# Changing a nanobody against the sulfurtransferase GlpE

The target was GlpE, a thiosulfate sulfurtransferase from Clostridia, and the sequence used may be just one domain of the protein. The binding site spanned a strand and its flanking loops, together with neighbouring helix, loop and strand residues. All structures here were computed, and the outcomes reflect predictions about the interface, not measured affinities.

Target: MFQIETISAKMLDYYVERSDAVIIDLRDPAAYRRGHVRNAVNIPYRELEEYLEKKQDQKYHFPKDKLLIFYCDRGGASMQAARSLARQGCRTRSVIGGFAAYRGRNLVRG

Starting nanobody: DVQLQESGGGLVQAGGSLRLSCAASGSILDLDSMGWWRQAPGKEREFVARIYDEFIWALADSVKGRFTISIDSAENTLALQMNRLKPEDTAVYYCFARGRGYYWGQGTQVTVSS

The predicted pose of the binder on its target:
């Protein structure tokens, strides 16, 4: 069985331009504003965690027809998020080494 | 520096529909997400819905299938379409937004009679 759960930080630049992928930044808003991958959607992990653990009576909608690429600061939280959403039927990837490993051309602020 | 104004609340019979709106003004380009929370008498404020973009949103389990959250980009307004309303949906509904900080509206009353 082939399971592709991760991608390198270098691949983020490729996915920024694709309409069939969504990049999700799991860091807190202050970190996101200081610098993030262009077009990344900021969903702080603490907002997501309780809901994914089914301890709350709410459900997220994530598109099933797009690749969801999660990154956090160093990679731990993004792996958990990617696995949780994969169990819900999404196609997901986690960025190895997180934002700390990103050296690409799509760094933006704001 | 972000102002939120709710509208569209009111009294409706069970099974009916209401559409809440939230107009955002000020530094709205800095917003990362918007949504709705509600508070019934004697209860804690509870999550109803949040939207991050046109593809990603969240709904409380109690309203999934009945409520729809959306953004009207032409009007910079957040909407909550509430269908098949139940007496349990009676509450003050608050618009919220997240950006540099958290911003809250003043609330709009929704009352569902049986």
């Amino acid at each position: 069985m082939f399971q592709i759960e991760t991608i390198s930080a270098k691949m983020l630049d490729y996915y920024v331009e694709r309409s069939d992928a969504v990049i999700i930044d799991l860091r807190d808003p202050a970190a996101y504003r200081r610098g993030h991958v262009r077009n990344a959607v900021n969903i702080p992990y603490r907002e997501l965690e309780e809901y994914l653990e089914k301890k709350q009576d709410q459900k997220y909608h994530f598109p099933k027809d797009k690749l969801l690429i999660f990154y956090c600061d160093r990679g731990g939280a993004s792996m958990q998020a990617a696995r949780s959403l994969a169990r819900q039927g999404c196609r997901t990837r986690s960025v190895i080494g997180g934002f700390a490993a990103y050296r690409g051309r799509n760094l933006v602020r704001g | 520096d972000v102002q939120l104004q709710e509208s569209g609340g009111g009294l409706v019979q069970a099974g009916g529909s209401l559409r809440l709106s939230c107009a955002a003004s000020g530094s709205i380009l800095d917003l990362d997400s918007m949504g709705w929370w509600r508070q019934a008498p004697g209860k804690e404020r509870e999550f109803v819905a949040r939207i991050y973009d046109e593809f990603i949103w969240a709904l409380a389990d109690s309203v999934k299938g009945r409520f729809t959250i959306s953004i009207d980009s032409a009007e910079n307004t957040l909407a909550l379409q509430m269908n098949r309303l139940k007496p349990e949906d009676t509450a003050v509904y608050y618009c919220f937004a997240r950006g540099r900080g958290y911003y809250w509206g003043q609330g709009t009353q929704v009352t569902v009679s049986s």

Numbering runs sequentially along each chain and follows no antibody scheme. Each mutant was built on, and compared with, the best design so far, called the baseline.

## Ala58 to Trp

Changing the binder's Ala58 to Trp was predicted to impair binding severely. This CDR2 alanine had rested against the target's Tyr60, and the mutant could not be placed reliably. A large indole ring probably did not fit where a methyl group had sat.

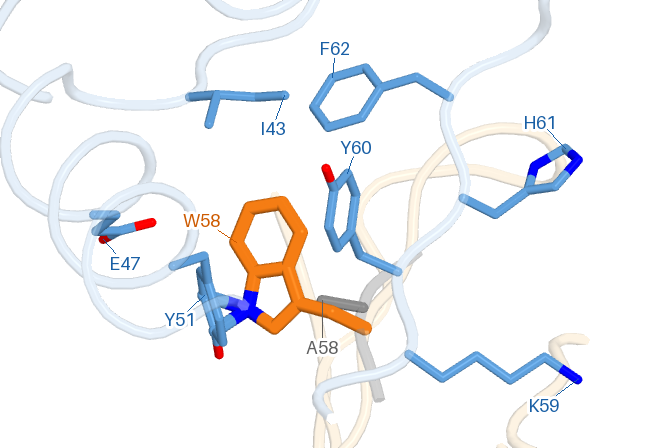
Ala58 to Trp near target Lys59, Tyr60 and His61, with the old side chain gray, the new one orange and target residues blue. Here and below, any dashes link polar atoms that lie close in one sampled model; the text goes by what most predictions agree on, which may be fewer bonds.

## Tyr52 to Leu

Leucine in place of the binder's Tyr52 was predicted to impair binding. In CDR2, the tyrosine had packed against target Ile43 and Tyr60 and hydrogen-bonded to Glu47 and Tyr60. The mutant's position was uncertain, but leucine lacks both the ring and the hydroxyl, so hydrophobicity alone was probably not enough.

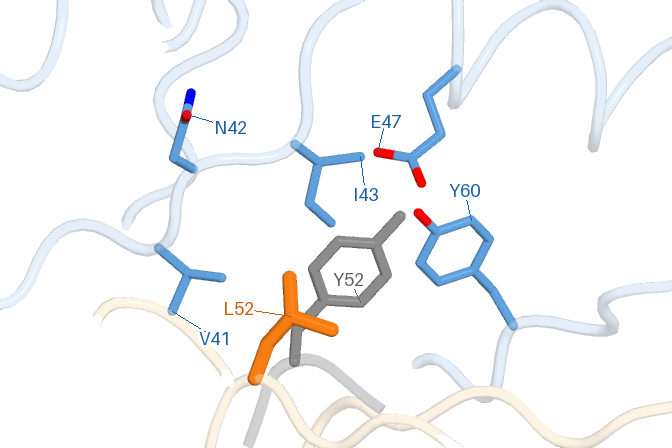
Tyr52 to Leu, with target Ile43, Glu47 and Tyr60.

## Asp30 to Met, Tyr52 to Ile and Leu59 to Met

Together, these binder changes were predicted to impair binding greatly. Asp30 in CDR1 had made a backbone hydrogen bond to target Arg33, and Leu59 in CDR2 had paired backbones with target Lys59. Such bonds can survive a side-chain swap, making the loss of Tyr52 the likeliest cause, though no dependable complex emerged to show it.

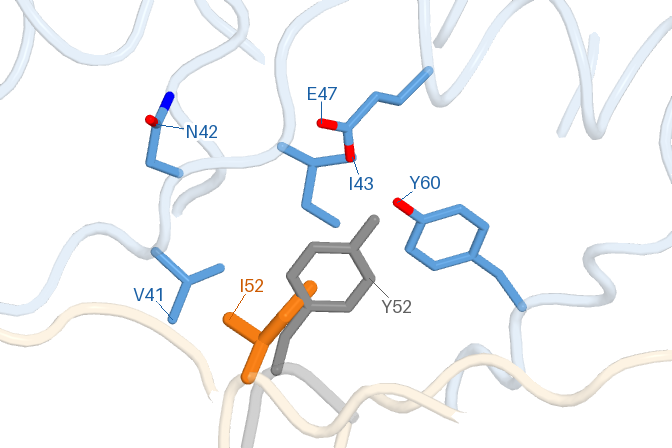
Tyr52 to Ile, with target Ile43, Glu47 and Tyr60.

## Ile56 to Asn

Predicted binding was badly impaired when the binder's Ile56 became Asn. This CDR2 residue had nestled against target Ile24, Ile43 and Phe62, and without it no convincing arrangement was found. An amide would likely give up its water there without finding polar partners.

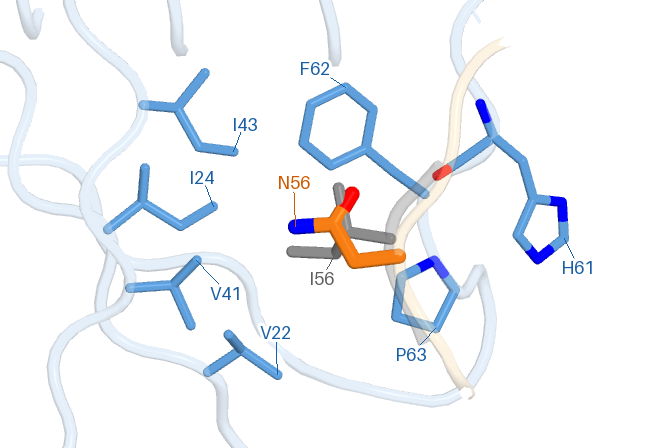
Ile56 to Asn, overlaid on the earlier design's pose, with target Ile24, Ile43 and Phe62.

## Tyr52 to Trp, Ile56 to Ser and Trp57 to Asn

This CDR2 mutant was also predicted to impair binding heavily, and its placement was unresolved. The binder's Trp57 had lain against target His61 while their backbones hydrogen-bonded. Serine at 56 presumably shared asparagine's problem, but the three effects could not be separated.

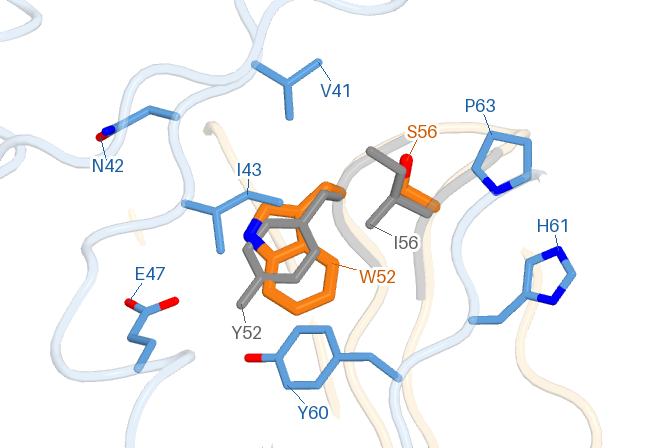
Tyr52 to Trp and Ile56 to Ser, overlaid on the earlier design's pose, with target Ile43, Glu47 and Tyr60.

## Asp53 to Asn

Changing the binder's Asp53 to Asn was predicted to improve binding greatly, and this mutant became the baseline. Both residues only grazed target Val41 from CDR2, so the contacts did not explain the gain. Removing a charge beside a nonpolar residue may have helped.

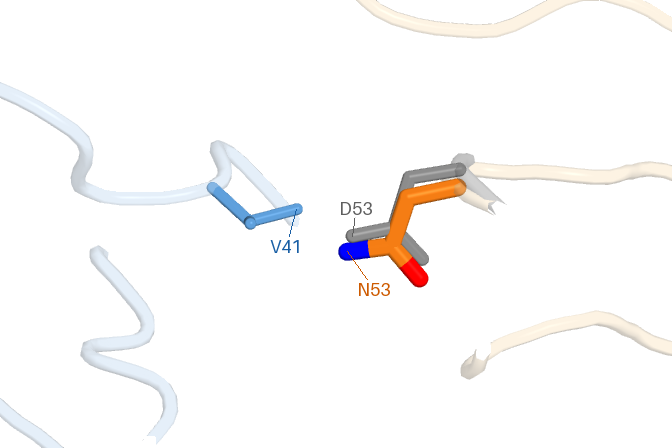
Asp53 to Asn beside target Val41.

## Asp30 to Ser, Phe55 to Tyr and Tyr102 to Asn

Made on the Asn53 binder, these changes were predicted to improve binding, and all three were carried forward. Tyr55 in CDR2 kept phenylalanine's packing against target Pro63 and Lys66 and added a backbone hydrogen bond to His61. Ser30 lost the bond to target Arg33, while the binder's Gly99 gained a backbone bond to that arginine. Position 102 in CDR3 made no lasting contact before or after. No single change could be credited.

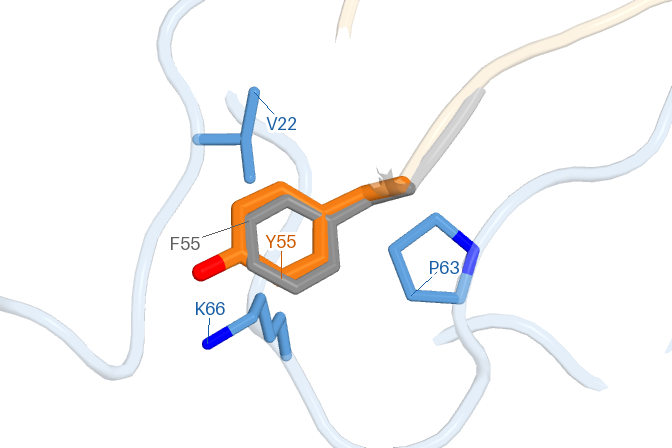
Phe55 to Tyr, with target Val22, Pro63 and Lys66.

## Ile56 to Gly

With Gly replacing the binder's Ile56, binding was predicted to be severely impaired. No reliable complex was obtained. Glycine offers nothing to pack against target Ile24, Ile43 and Phe62, and it may also have loosened CDR2.

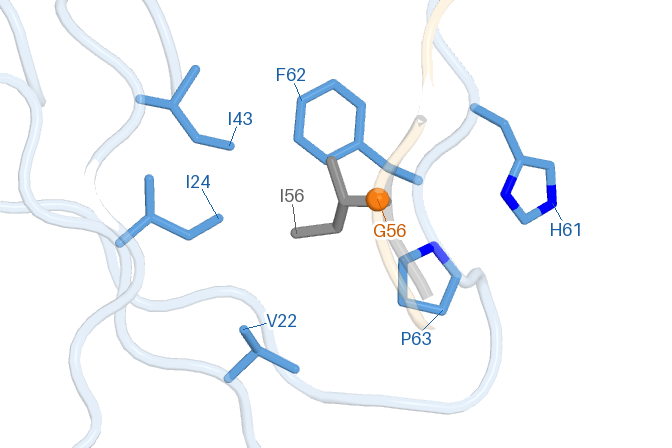
Ile56 to Gly, overlaid on the earlier design's pose, with target Ile24, Ile43 and Phe62.

## Arg50 to Tyr

Tyrosine at the binder's Arg50 was predicted to impair binding sharply. In the baseline, this CDR2 arginine formed a salt bridge with target Glu47 and hydrogen bonds to Gln58 and Tyr60, whereas tyrosine held no persistent contact. The binder's framework suffered too: Phe47 left target Gln58, and Asp61 lost its backbone bond to target Asp57 and its packing against Lys59. A rigid, neutral ring apparently unsettled that whole edge.

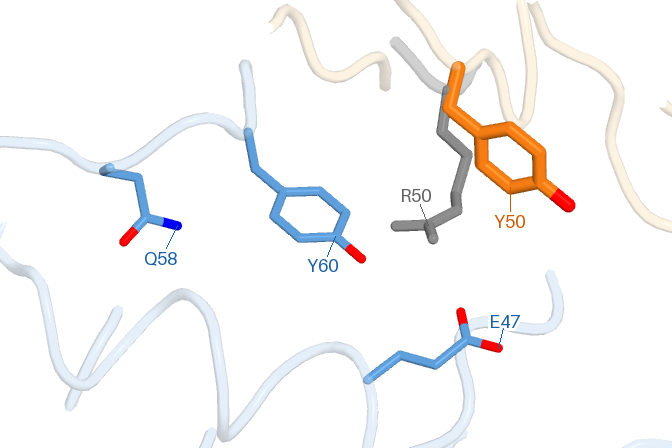
Arg50 to Tyr, with target Glu47, Gln58 and Tyr60.

## Ile56 to Val

Shortening the binder's Ile56 to Val was predicted to impair binding, though less than Asn or Gly had. Valine still touched target Phe62 but no longer reached Ile24 or Ile43, and the binder's Arg50 lost its hydrogen bond to target Tyr60. The patch seemed to need isoleucine's length as well as its nonpolar character.

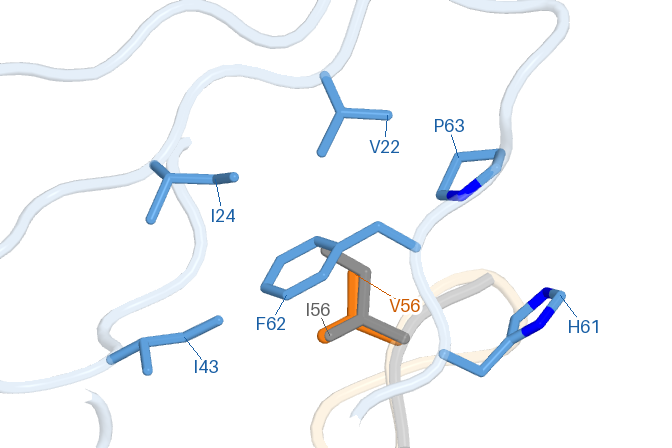
Ile56 to Val, with target Ile24, Ile43 and Phe62.

## Arg50 to Lys

Swapping the binder's Arg50 for Lys left predicted binding about the same, and the baseline kept arginine. Lysine preserved the salt bridge with target Glu47 and the hydrogen bond to Tyr60, and it packed against that ring while losing the bond to Gln58. Set beside the tyrosine result, this suggested that a long, positive side chain was what mattered.

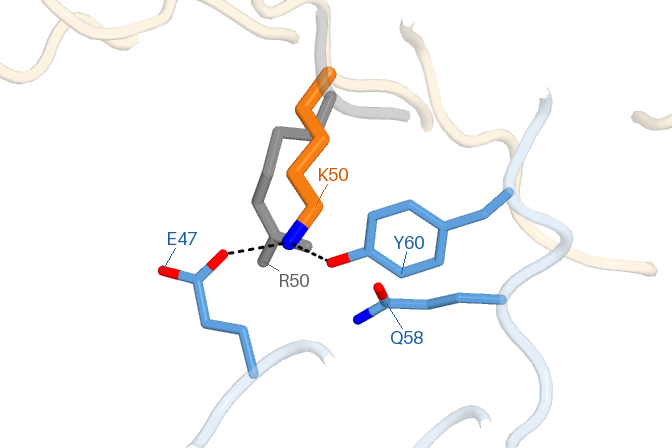
Arg50 to Lys, with target Glu47, Gln58 and Tyr60.

## Tyr52 to Arg, Arg98 to Tyr and Gly99 to Lys

A large impairment was predicted for this set of binder changes, with no trustworthy docking. Arg98 in CDR3 had packed against target Pro29 and Pro44, hydrogen-bonded to Asn42 and formed a salt bridge with Glu47. Tyrosine could not supply that charge, but Tyr52 was lost too, and Lys99 put a positive charge where glycine had bonded to target Arg33. Any of these could have contributed.

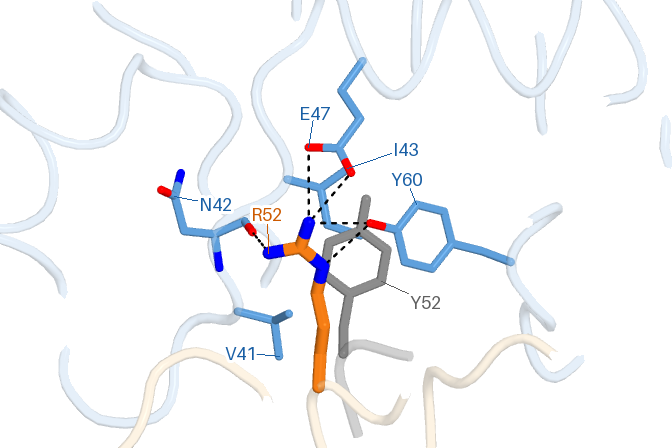
Tyr52 to Arg, with target Val41, Ile43, Glu47 and Tyr60.

## Asp32 to Arg, Leu59 to Gly and Arg100 to Val

These binder changes were predicted to impair binding substantially. Asp32 in CDR1 had formed a salt bridge with target Arg33. Its replacement packed against target Pro29, Tyr32 and Asn42 but brought a like charge close to Arg33. The binder's Arg98 lost its contacts with target Pro29 and Asn42, although Tyr55 picked up target Val22.

Gly59 kept the backbone pairing with target Lys59, and position 100 in CDR3 only brushed target Arg33 either way. The charge reversal was therefore the leading suspect, but it was not tested alone.

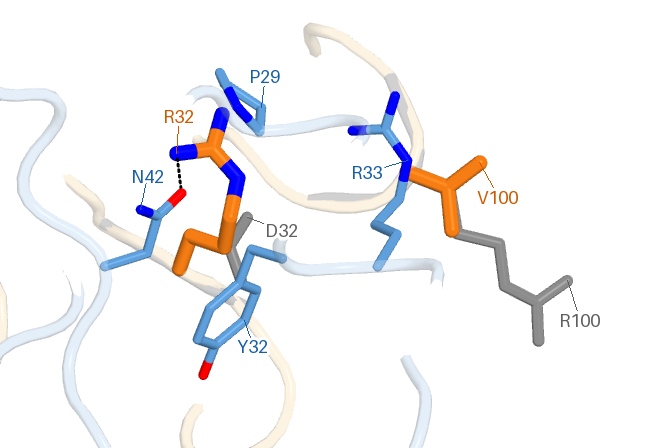
Asp32 to Arg and Arg100 to Val, with target Pro29, Tyr32, Arg33 and Asn42.

## Tyr55 to Lys

Changing the binder's Tyr55 to Lys was predicted to impair binding greatly, leaving the complex poorly defined. Both Phe and Tyr had packed against target Pro63 and Lys66. Lysine likely failed because it lacked their flat ring and faced another positive charge.

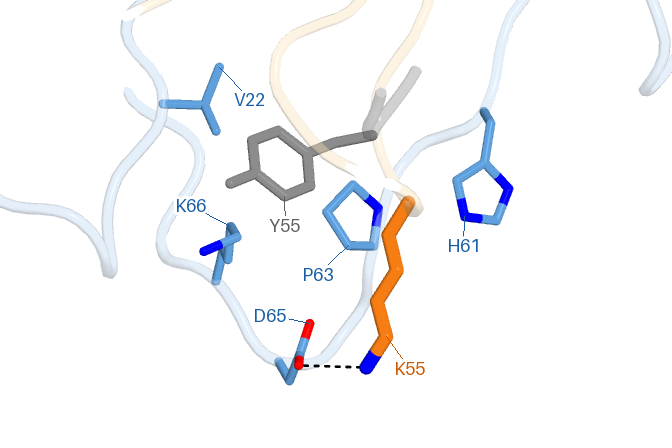
Tyr55 to Lys, with target His61, Pro63 and Lys66.

## Arg50 to Ile, Tyr55 to Lys and Arg98 to Gln

Predicted binding was strongly impaired in this mutant, which had no credible placement. The binder lost both arginines that had paired with target Glu47. Since Lys55 was already very damaging alone, the result said little about the other two changes.

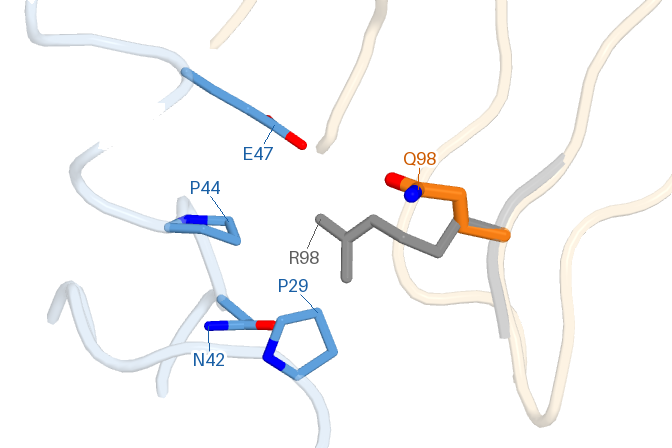
Arg98 to Gln, overlaid on the earlier design's pose, with target Pro29, Asn42, Pro44 and Glu47.

## Tyr52 to Arg, Trp57 to Met and Arg98 to His

This combination was predicted to impair binding by a wide margin, and the binder's orientation was uncertain. It removed the rings lying against target Tyr60 and His61. Histidine, short and mostly neutral, was also unlikely to replace the salt bridge to target Glu47. The blame could not be divided.

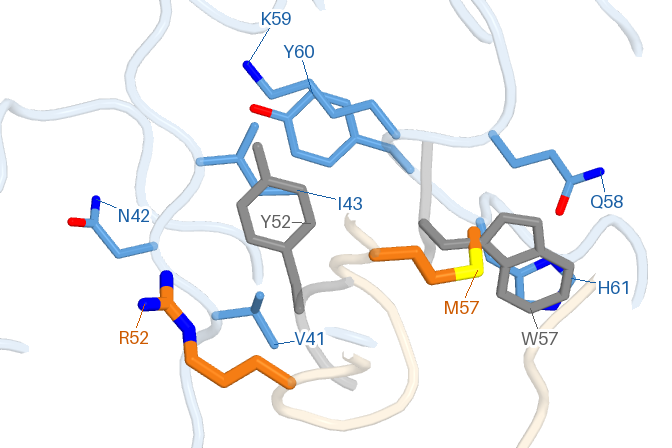
Trp57 to Met and Tyr52 to Arg, with target Ile43, Tyr60 and His61.

## Tyr52 to Thr, Trp57 to Ser and Leu59 to Trp

These CDR2 changes were predicted to impair binding severely, again without a well-defined complex. Small polar residues probably could not cover target Ile43, Tyr60 and His61 as the binder's rings had. The effect of adding bulk at 59 remained unknown.

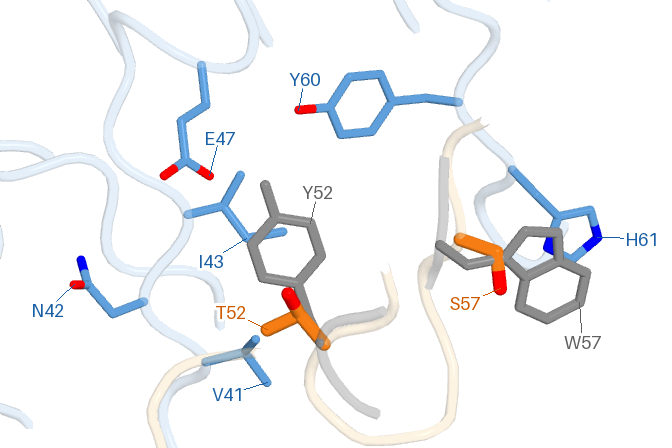
Tyr52 to Thr and Trp57 to Ser, overlaid on the earlier design's pose, with target Ile43, Glu47, Tyr60 and His61.

## The best design and what the target wants

The best design carried Asp53 to Asn, Asp30 to Ser, Phe55 to Tyr and Tyr102 to Asn. It was predicted to bind far better than the start, with a confidently modelled interface.

Final nanobody: DVQLQESGGGLVQAGGSLRLSCAASGSILSLDSMGWWRQAPGKEREFVARIYNEYIWALADSVKGRFTISIDSAENTLALQMNRLKPEDTAVYYCFARGRGNYWGQGTQVTVSS

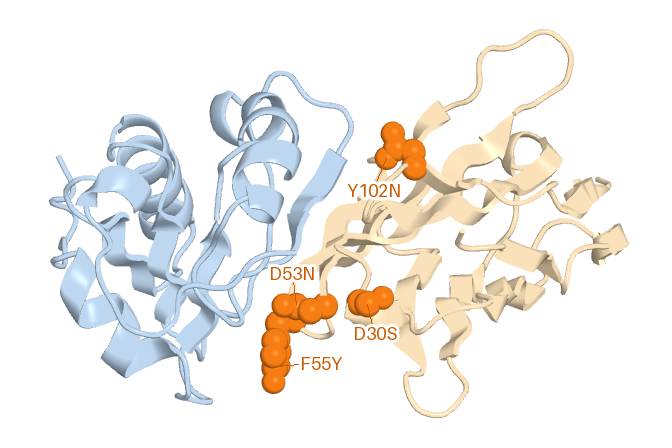
The whole final complex, with the target pale blue, the binder pale orange and side chains that differ from the start as orange spheres.

The predictions favored an interface built around CDR2, with binder residues 57 and 59 and framework Asp61 pairing backbones with target His61, Lys59 and Asp57. The binder's side chains did best with Ile56 filling the nonpolar patch, a small Ala58 against target Tyr60, and Tyr52 both packing and hydrogen-bonding. Position 55 suited an aromatic ring, and neutral Asn was preferred to Asp at 53.

They also favored matched charges: Arg or Lys at binder position 50 for target Glu47, Arg98 for the same glutamate, and Asp32 for target Arg33. The case for Asp32, Trp57 and Arg98 rested on contacts and combined changes, so it was less certain. On these predictions, the things to avoid in the binder were bulk at 58, smaller or polar residues at 56, losing the tyrosine at 52 or the charge at 50, and positive charges facing target Lys66 or Arg33.